# Antibody Fv designs against a bacterial cupin protein

The target was a bacterial (S)-ureidoglycine aminohydrolase cupin domain-containing protein, possibly a single domain of it: MNVKIPSVAGAANIDLKPIGQRDGADQGDPQVSAHTISNDGSIHVGVWECTPGGWPIVDRGDTEVASIVSGKGVITDADGAEQALVPGSVVTLPKGWSGRWDITETLRKVYVIVA

The starting antibody Fv was: VH: QVQLQESGAELVRPGASVKLSCKASGYTFILAYINWVKQRPGQGLEWIGNIQLGSGSTNYNQKFKDKATLTVDKSSNTAYIQLSSPTSEDSAVYYCTRKEGAIYYWGQGTTLTVSA VL: DIQLTQSPALMSASPGEKVTMTCSASSSVGFIYWYQQKPRSSPKPWIYLTDDLVSGVPARFSGSGSGTSYSLTISSMEAEDAATYYCQQNVGIPKTFGGGTKLELK

A model of the two together, with the target as the first chain:
Amino acid sequence: MNVKIPSVAGAANIDLKPIGQRDGADQGDPQVSAHTISNDGSIHVGVWECTPGGWPIVDRGDTEVASIVSGKGVITDADGAEQALVPGSVVTLPKGWSGRWDITETLRKVYVIVA
Amino acid sequence: QVQLQESGAELVRPGASVKLSCKASGYTFILAYINWVKQRPGQGLEWIGNIQLGSGSTNYNQKFKDKATLTVDKSSNTAYIQLSSPTSEDSAVYYCTRKEGAIYYWGQGTTLTVSA
Amino acid sequence: DIQLTQSPALMSASPGEKVTMTCSASSSVGFIYWYQQKPRSSPKPWIYLTDDLVSGVPARFSGSGSGTSYSLTISSMEAEDAATYYCQQNVGIPKTFGGGTKLELK
Repeated sequence: MNVKIPSVAGAANIDLKPIGQRDGADQGDPQVSAHTISNDGSIHVGVWECTPGGWPIVDRGDTEVASIVSGKGVITDADGAEQALVPGSVVTLPKGWSGRWDITETLRKVYVIVA
Repeated sequence: QVQLQESGAELVRPGASVKLSCKASGYTFILAYINWVKQRPGQGLEWIGNIQLGSGSTNYNQKFKDKATLTVDKSSNTAYIQLSSPTSEDSAVYYCTRKEGAIYYWGQGTTLTVSA
Repeated sequence: DIQLTQSPALMSASPGEKVTMTCSASSSVGFIYWYQQKPRSSPKPWIYLTDDLVSGVPARFSGSGSGTSYSLTISSMEAEDAATYYCQQNVGIPKTFGGGTKLELK
């Protein structure tokens, strides 16, 4: 079936497919669930959820824009500056970025990744 | 769990360079930071800077850039702060802190006294 | 630099009283940290990410706020709560602390 405008209603409440532990976790045991809304190879749009824990990012290979739907956490830049992850936060993680995520309350985001 | 052990109290003369240490327990996290904080009586708390244990990369509060030099020894998980040309203004308690998850844990502090 | 202004600088409370102290930021920070410090001791992490209690902190403590305005509340003062409380922001560089609120037992 072809869907001309991929969408999801109520991203906060849809069921997500379990993926397993977040790769590279160095704090806690963060478990990822996700749902792909669309992915054409250039632009990947989805819903993602992760339980408490943390992991580093080294030299991010793509750009992500994410809107936080629920949960709580913090992003820490390479220089130690921090940014809140709370409902309503919008973050842009540019290609080449290094830092880390630390989730303190199960966090759900809607994201766009541009290759 | 507190995993930071700082070096003992120091008494130095003005101008005599001093190096304080902060040993972190456990494995070195690749992006883990040690922050240094100065506390003088009546002056509150001032962030001096931080250093990333894995890379040795530093960020300084501009106020302290010509006073403090931060270094690490990765093999021992030990961070250092060296204070150049100390004066009485440098007499304080120096703390190191480490973020673990979302929480900053503090060492016990090192008292530095610079006496004439 | 992002300045944090704590109010009041000094306050006292009797056992059982509700205590509220504030931390105002010169620009929006999104969240803050709170520390408790007693004489001759290092600051102890107390509240992180605005409103999360560090393990072992009594449930009578709470944090709240957003943007530039934050508070720490003790629902019912206990003698052991007498201490100086500091707020901290880590959003801007340099990282900065408030000047402290000294809470005394009345």

The site lay mainly along the target's strands and loops from Lys72 to Val86, bordered by Asp26, Gln27 and the stretch from Ser98 to Thr104. Residues are numbered sequentially along each chain, and binder residues are labelled heavy-chain or light-chain. All structures and outcomes were computed, and none was confirmed by experiment. Each step was compared with the baseline, the best design up to that point.

## 1. Heavy-chain p.Gly101Asp

Heavy-chain Gly101, in CDR-H3, grazed target Gln27 and Asp102. Its replacement with aspartate was predicted to diminish binding sharply, and the baseline stood. No reliable pose emerged. The added side chain may have crowded the loop or been repelled by target Asp102.

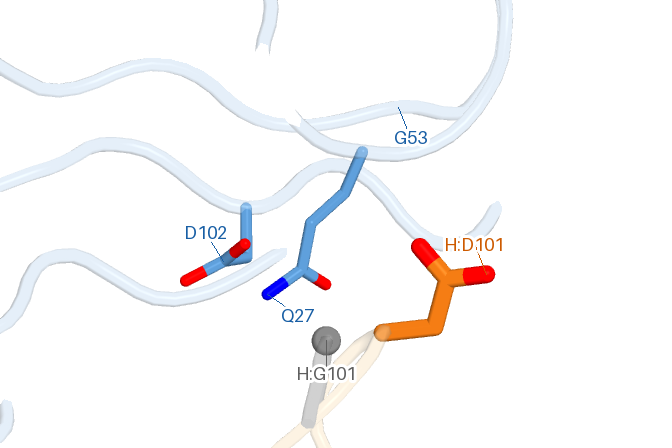
Heavy-chain p.Gly101Asp is shown with target Gln27, Gly53 and Asp102, the old residue in gray, the new in orange and the target in blue. Each close-up shows one of several predicted models, with close polar atoms joined by dashes; the text follows the consensus of the predictions, so the two can differ.

## 2. Light-chain p.Asp52Leu

Light-chain Asp52, in CDR-L2, lay against target Lys72 and formed a salt bridge with it. Leucine brought a large predicted loss and was dropped. The complex could not be modelled with confidence, plausibly because a hydrocarbon side chain cannot balance the lysine's charge.

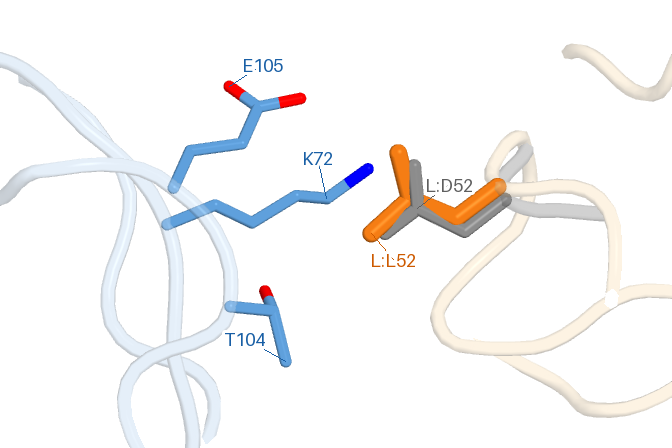
Light-chain p.Asp52Leu is shown with target Lys72, Thr104 and Glu105.

## 3. Heavy-chain p.Asn59Glu and p.Tyr104Asn

Heavy-chain Asn59 touched target Asp79 and hydrogen-bonded to its backbone, while heavy-chain Tyr104 packed against and hydrogen-bonded to target Glu82. The pair was predicted to boost binding and became the baseline.

Glu59 put a like charge beside Asp79, and Asn104 made no lasting contact. However, three hydrogen bonds appeared: heavy-chain Asn50 to the target Asp79 backbone, light-chain Lys95 to the target Gly80 backbone, and light-chain Asn90 to Glu82. This rearrangement may explain the gain, which cannot be assigned to either replacement alone.

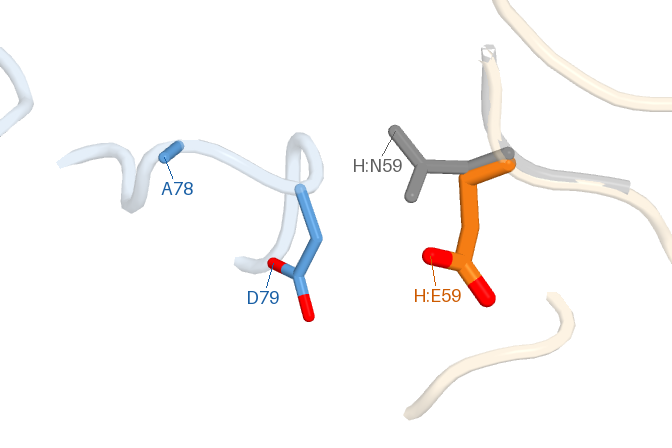
Heavy-chain p.Asn59Glu is shown with target Ala78 and Asp79.

## 4. Light-chain p.Leu49Val

Light-chain Leu49, in CDR-L2, rested on target Lys72 and Gly73 and made a backbone hydrogen bond to Lys72. Valine left predicted binding about the same and was not adopted. It lost Gly73 but kept both interactions with Lys72, suggesting that a smaller aliphatic residue could do much the same job.

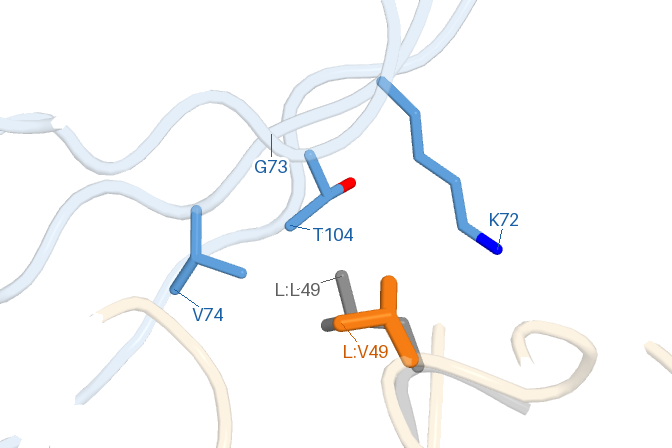
Light-chain p.Leu49Val is shown with target Lys72, Gly73, Val74 and Thr104.

## 5. Light-chain p.Ile93Leu and p.Lys95Phe

In CDR-L3, light-chain Ile93 contacted target Ala81, and light-chain Lys95 bonded to the target Gly80 backbone. The calculation was indifferent to the pair, so the baseline remained. Leu93 reached target Asp79 and Phe95 covered Gly80 and Ala81. That packing perhaps offset the loss of the lysine's hydrogen bond and of one from light-chain Asn90 to target Glu82.

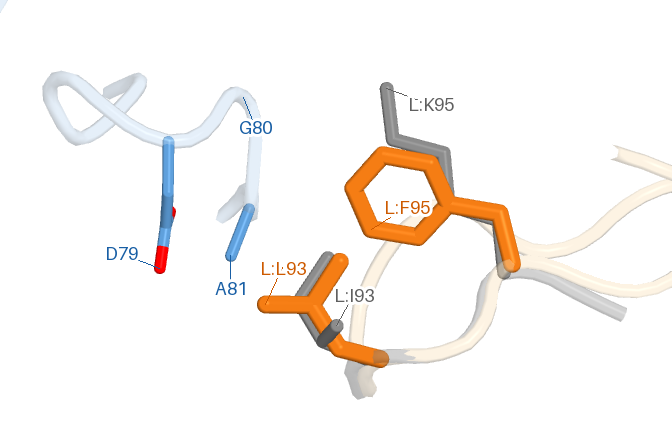
Light-chain p.Ile93Leu and p.Lys95Phe are shown with target Asp79, Gly80 and Ala81.

## 6. Heavy-chain p.Tyr33Ile

Heavy-chain Tyr33, in CDR-H1, hydrogen-bonded to the backbone of target Asp77 and Ala78 and leaned on Ala78 and Gly80. The isoleucine variant was predicted to bind more tightly and was carried forward.

Ile33 simply packed against target Asp79. Heavy-chain Phe29 and Ile30 lost contacts, while light-chain Phe31 gained target Lys72, Val74 and Val86. The smaller residue probably let the Fv settle toward this largely hydrophobic patch, outweighing the lost hydrogen bonds.

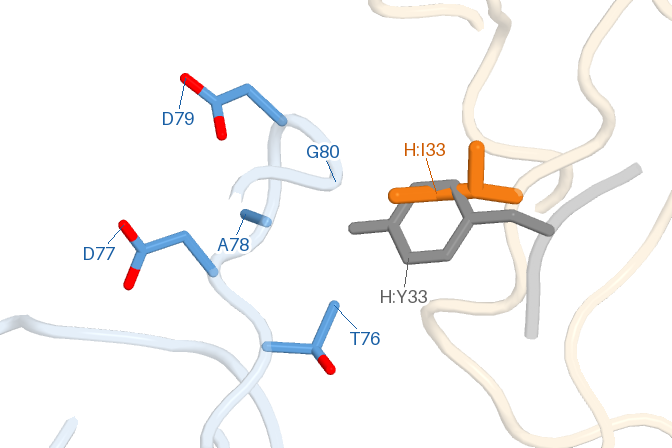
Heavy-chain p.Tyr33Ile is shown with target residues Thr76 through Gly80.

## 7. Light-chain p.Phe31Leu and p.Tyr33Leu

Light-chain Phe31, in CDR-L1, spanned target Lys72, Val74, Ala84 and Val86, and light-chain Tyr33 lay along target Glu82 and hydrogen-bonded to it. The two leucines were disfavored by the calculation and set aside. Leu31 retained only Ala84, and Leu33 hardly reached Glu82. Losing a broad ring, a hydroxyl donor or both was the likely cost.

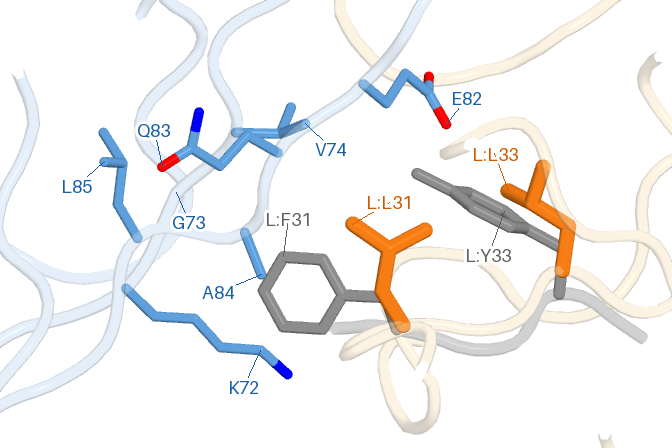
Light-chain p.Phe31Leu and p.Tyr33Leu are shown with target Lys72 to Val74 and Glu82 to Leu85.

## 8. Heavy-chain p.Tyr27Trp

Heavy-chain Tyr27 touched target Asp26 and hydrogen-bonded to it. Tryptophan produced no clear predicted change and was not kept. It only brushed target Gln27, so the Asp26 contact appeared dispensable.

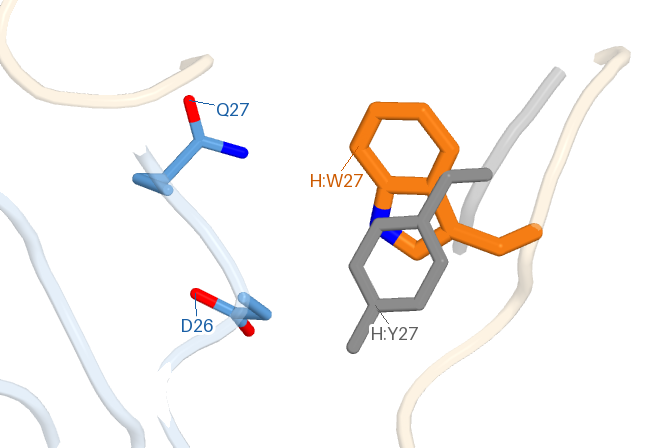
Heavy-chain p.Tyr27Trp is shown with target Asp26 and Gln27.

## 9. Light-chain p.Tyr48Pro and p.Leu49Lys

Light-chain Tyr48, a framework residue, skimmed target Thr104. Light-chain Leu49 now contacted target Lys72, Val74 and Thr104 and still had its backbone bond. The pair was strongly disfavored by the calculation and discarded. With no dependable pose, the cause was uncertain: proline may have distorted the approach to CDR-L2, or the new lysine may have been repelled by Lys72.

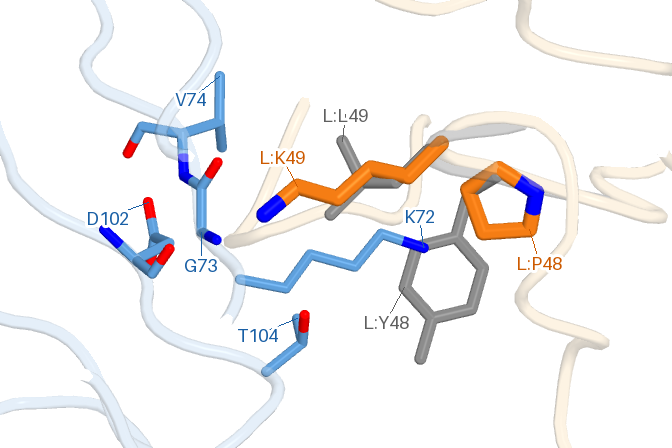
Light-chain p.Tyr48Pro and p.Leu49Lys, laid onto the earlier design's pose, are shown with target Lys72, Gly73, Val74, Asp102 and Thr104.

## 10. Light-chain p.Asp51Glu and p.Asp52Asn

Light-chain Asp51 and Asp52 both formed salt bridges with target Lys72, although Asp52 also sat near the like-charged target Glu105. These replacements gave a large predicted loss, leaving the baseline in place.

Glu51 kept its bridge, but Asn52 scarcely met Lys72. Light-chain Phe31 slipped off target Lys72 and Val74, and heavy-chain Lys99 lost its bond to target Thr76. Together with step 2, this suggested that the charge at position 52 mattered, though the longer Glu51 may have contributed.

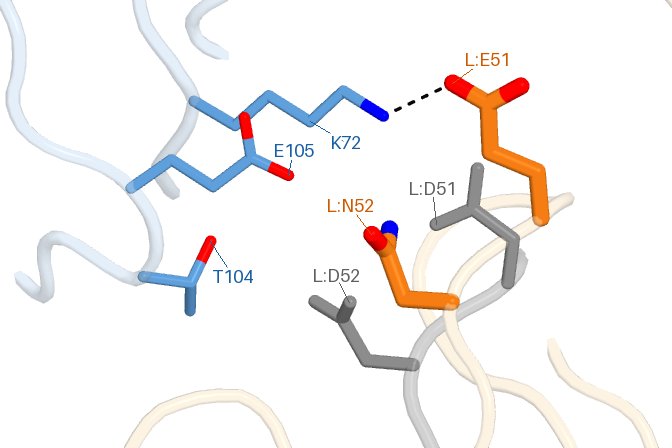
Light-chain p.Asp51Glu and p.Asp52Asn are shown with target Lys72, Thr104 and Glu105.

## 11. Light-chain p.Leu49Asn

Light-chain Leu49 sat against target Lys72, Val74 and Thr104, its backbone bonded to Lys72. With asparagine, the design was predicted to bind much more weakly and was not retained.

Asn49 kept the Lys72 interactions and added a hydrogen bond to Thr104, but it left Val74. Light-chain Phe31 shifted from target Lys72 and Val86 toward Glu82 and Gln83. Since valine had been tolerated on an earlier baseline, polarity seemed a likelier problem than size.

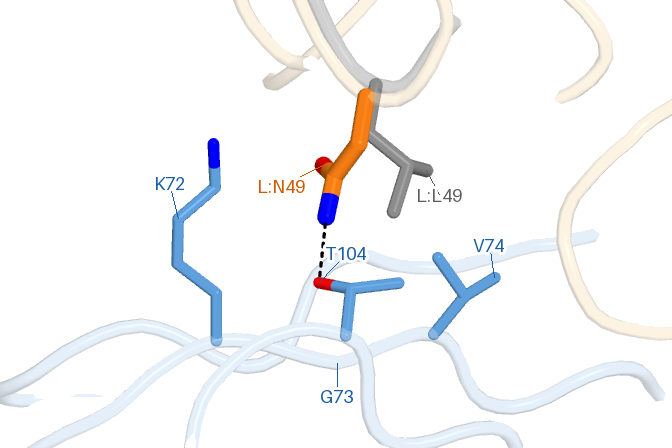
Light-chain p.Leu49Asn is shown with target Lys72, Gly73, Val74 and Thr104.

## 12. Heavy-chain p.Leu31Val and p.Glu100Tyr

Heavy-chain Leu31 rested on target Ser98, and heavy-chain Glu100 had only a glancing contact with target Gln27. The combination was predicted to diminish binding and was dropped.

Val31 contacted target Pro56, Tyr100 packed against Gln27, and the heavy-chain Gly101 backbone bonded to Gln27. Meanwhile, light-chain Phe31 lost target Lys72 and Val86, and light-chain Leu49 lost target Val74. The new peripheral contacts apparently came at the expense of more valuable light-chain packing.

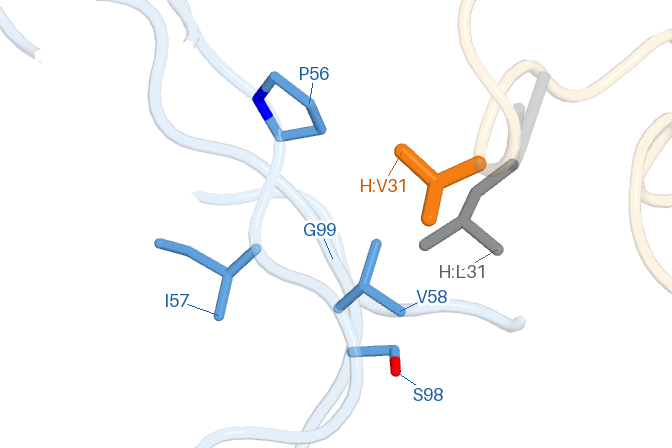
Heavy-chain p.Leu31Val is shown with target Pro56, Ile57, Val58, Ser98 and Gly99.

## 13. Heavy-chain p.Leu53Ile and p.Glu59Asn

Heavy-chain Leu53, in CDR-H2, had no persistent target contact, and heavy-chain Glu59 lay close to the like-charged target Asp79. The pair yielded a predicted gain and became the baseline.

Ile53 also stayed clear of the target, and the restored Asn59 touched Asp79 only lightly. Relief of charge repulsion was a plausible reason, which would imply that step 3 gained despite its glutamate. An indirect effect of Ile53 could not be excluded.

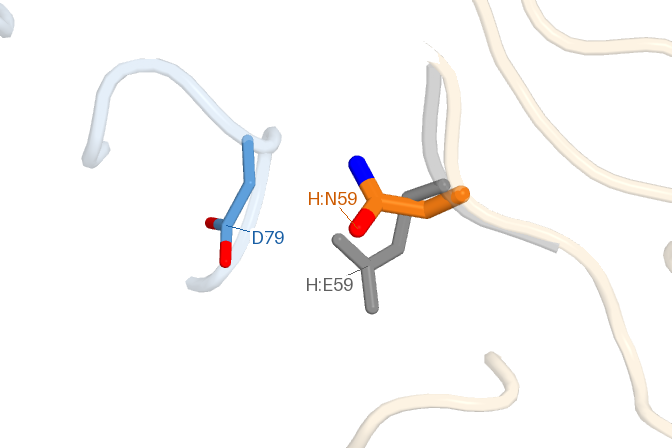
Heavy-chain p.Glu59Asn is shown with target Asp79.

## 14. Light-chain p.Phe31Ile and p.Tyr33Arg

Light-chain Phe31 covered target Lys72, Gly73, Val74, Ala84 and Val86, while light-chain Tyr33 packed against and hydrogen-bonded to target Glu82. The variant was predicted to bind more weakly, and the baseline held.

Arg33 formed a salt bridge with Glu82, but Ile31 kept only Val74 and Ala84. Light-chain Asn90 also lost a bond to Glu82, and light-chain Leu49 its packing on Lys72. The new charge pair seemingly could not compensate.

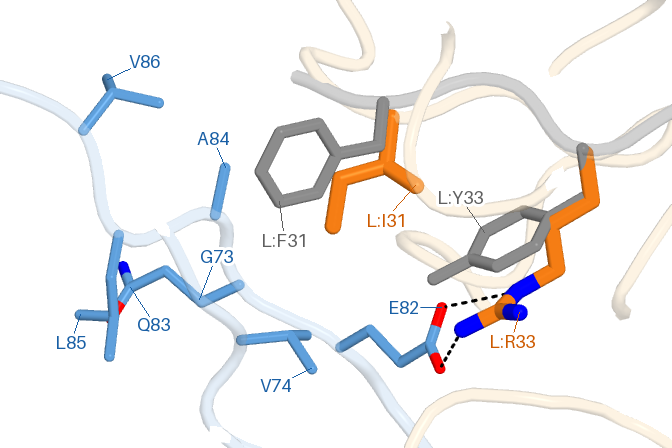
Light-chain p.Phe31Ile and p.Tyr33Arg are shown with target Gly73, Val74 and Glu82 to Val86.

## 15. Heavy-chain p.Asn50Thr and light-chain p.Leu49Tyr

Heavy-chain Asn50 hydrogen-bonded to the target Asp79 backbone, and light-chain Leu49 held its place on target Lys72, Val74 and Thr104. The calculation strongly disfavored the pair, which was not adopted. No convincing pose was found. Threonine may have been too short for the bond, or tyrosine too bulky for the leucine's place.

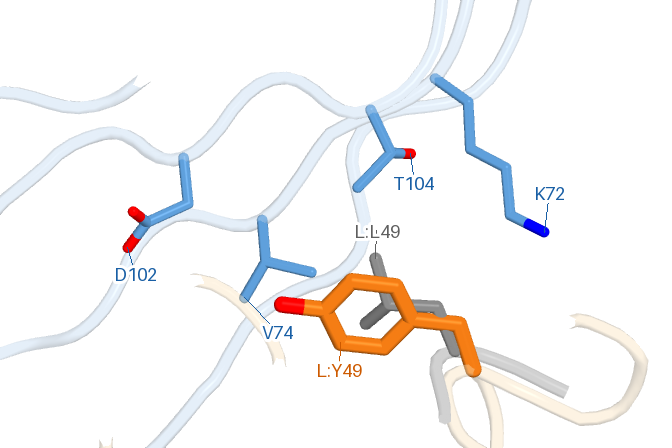
Light-chain p.Leu49Tyr is shown with target Lys72, Val74, Asp102 and Thr104.

## The resulting design

The best design came from step 13: VH: QVQLQESGAELVRPGASVKLSCKASGYTFILAIINWVKQRPGQGLEWIGNIQIGSGSTNYNQKFKDKATLTVDKSSNTAYIQLSSPTSEDSAVYYCTRKEGAINYWGQGTTLTVSA VL: DIQLTQSPALMSASPGEKVTMTCSASSSVGFIYWYQQKPRSSPKPWIYLTDDLVSGVPARFSGSGSGTSYSLTISSMEAEDAATYYCQQNVGIPKTFGGGTKLELK

It differed from the start by heavy-chain p.Tyr33Ile, p.Leu53Ile and p.Tyr104Asn. Its interface was modelled with confidence, and it was predicted to bind far more tightly than the starting Fv.

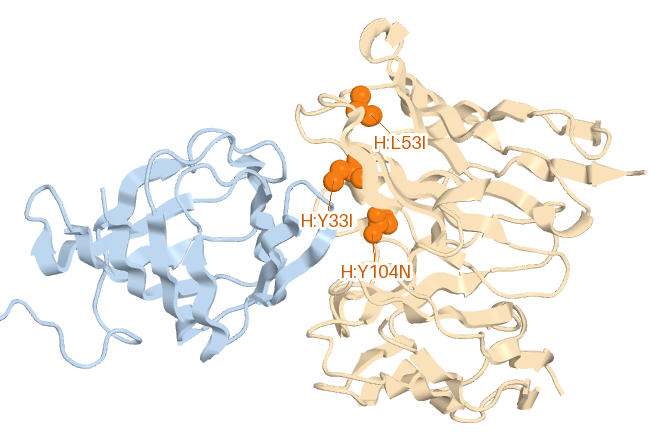
The whole final complex is shown with the target in pale blue, the binder in pale orange and the side chains that differ from the start as orange spheres.

## What the predictions favored at this site

The predictions favored a light chain seated around target Lys72 and Val74. That meant aspartates at light-chain 51 and 52 for the lysine, a compact aliphatic residue at light-chain 49, and phenylalanine at light-chain 31 reaching across to target Ala84 and Val86. The support for that phenylalanine came from paired replacements with light-chain Tyr33.

Target Glu82 was held by light-chain Tyr33 and Asn90 and by heavy-chain Lys99, which also bonded to target Thr76. The last two were never replaced, so their importance rested on contacts alone. Around target Ala78 to Gly80, the calculation preferred isoleucine to tyrosine at heavy-chain 33, with heavy-chain Asn50 and Gln52 and light-chain Lys95 bonding to the target backbone.

The predictions argued against an acid at heavy-chain 101 and probably at heavy-chain 59, a neutral residue at light-chain 52, and a polar one at light-chain 49. They also disfavored variants that added a hydrogen bond or salt bridge while pulling light-chain Phe31 off its hydrophobic patch.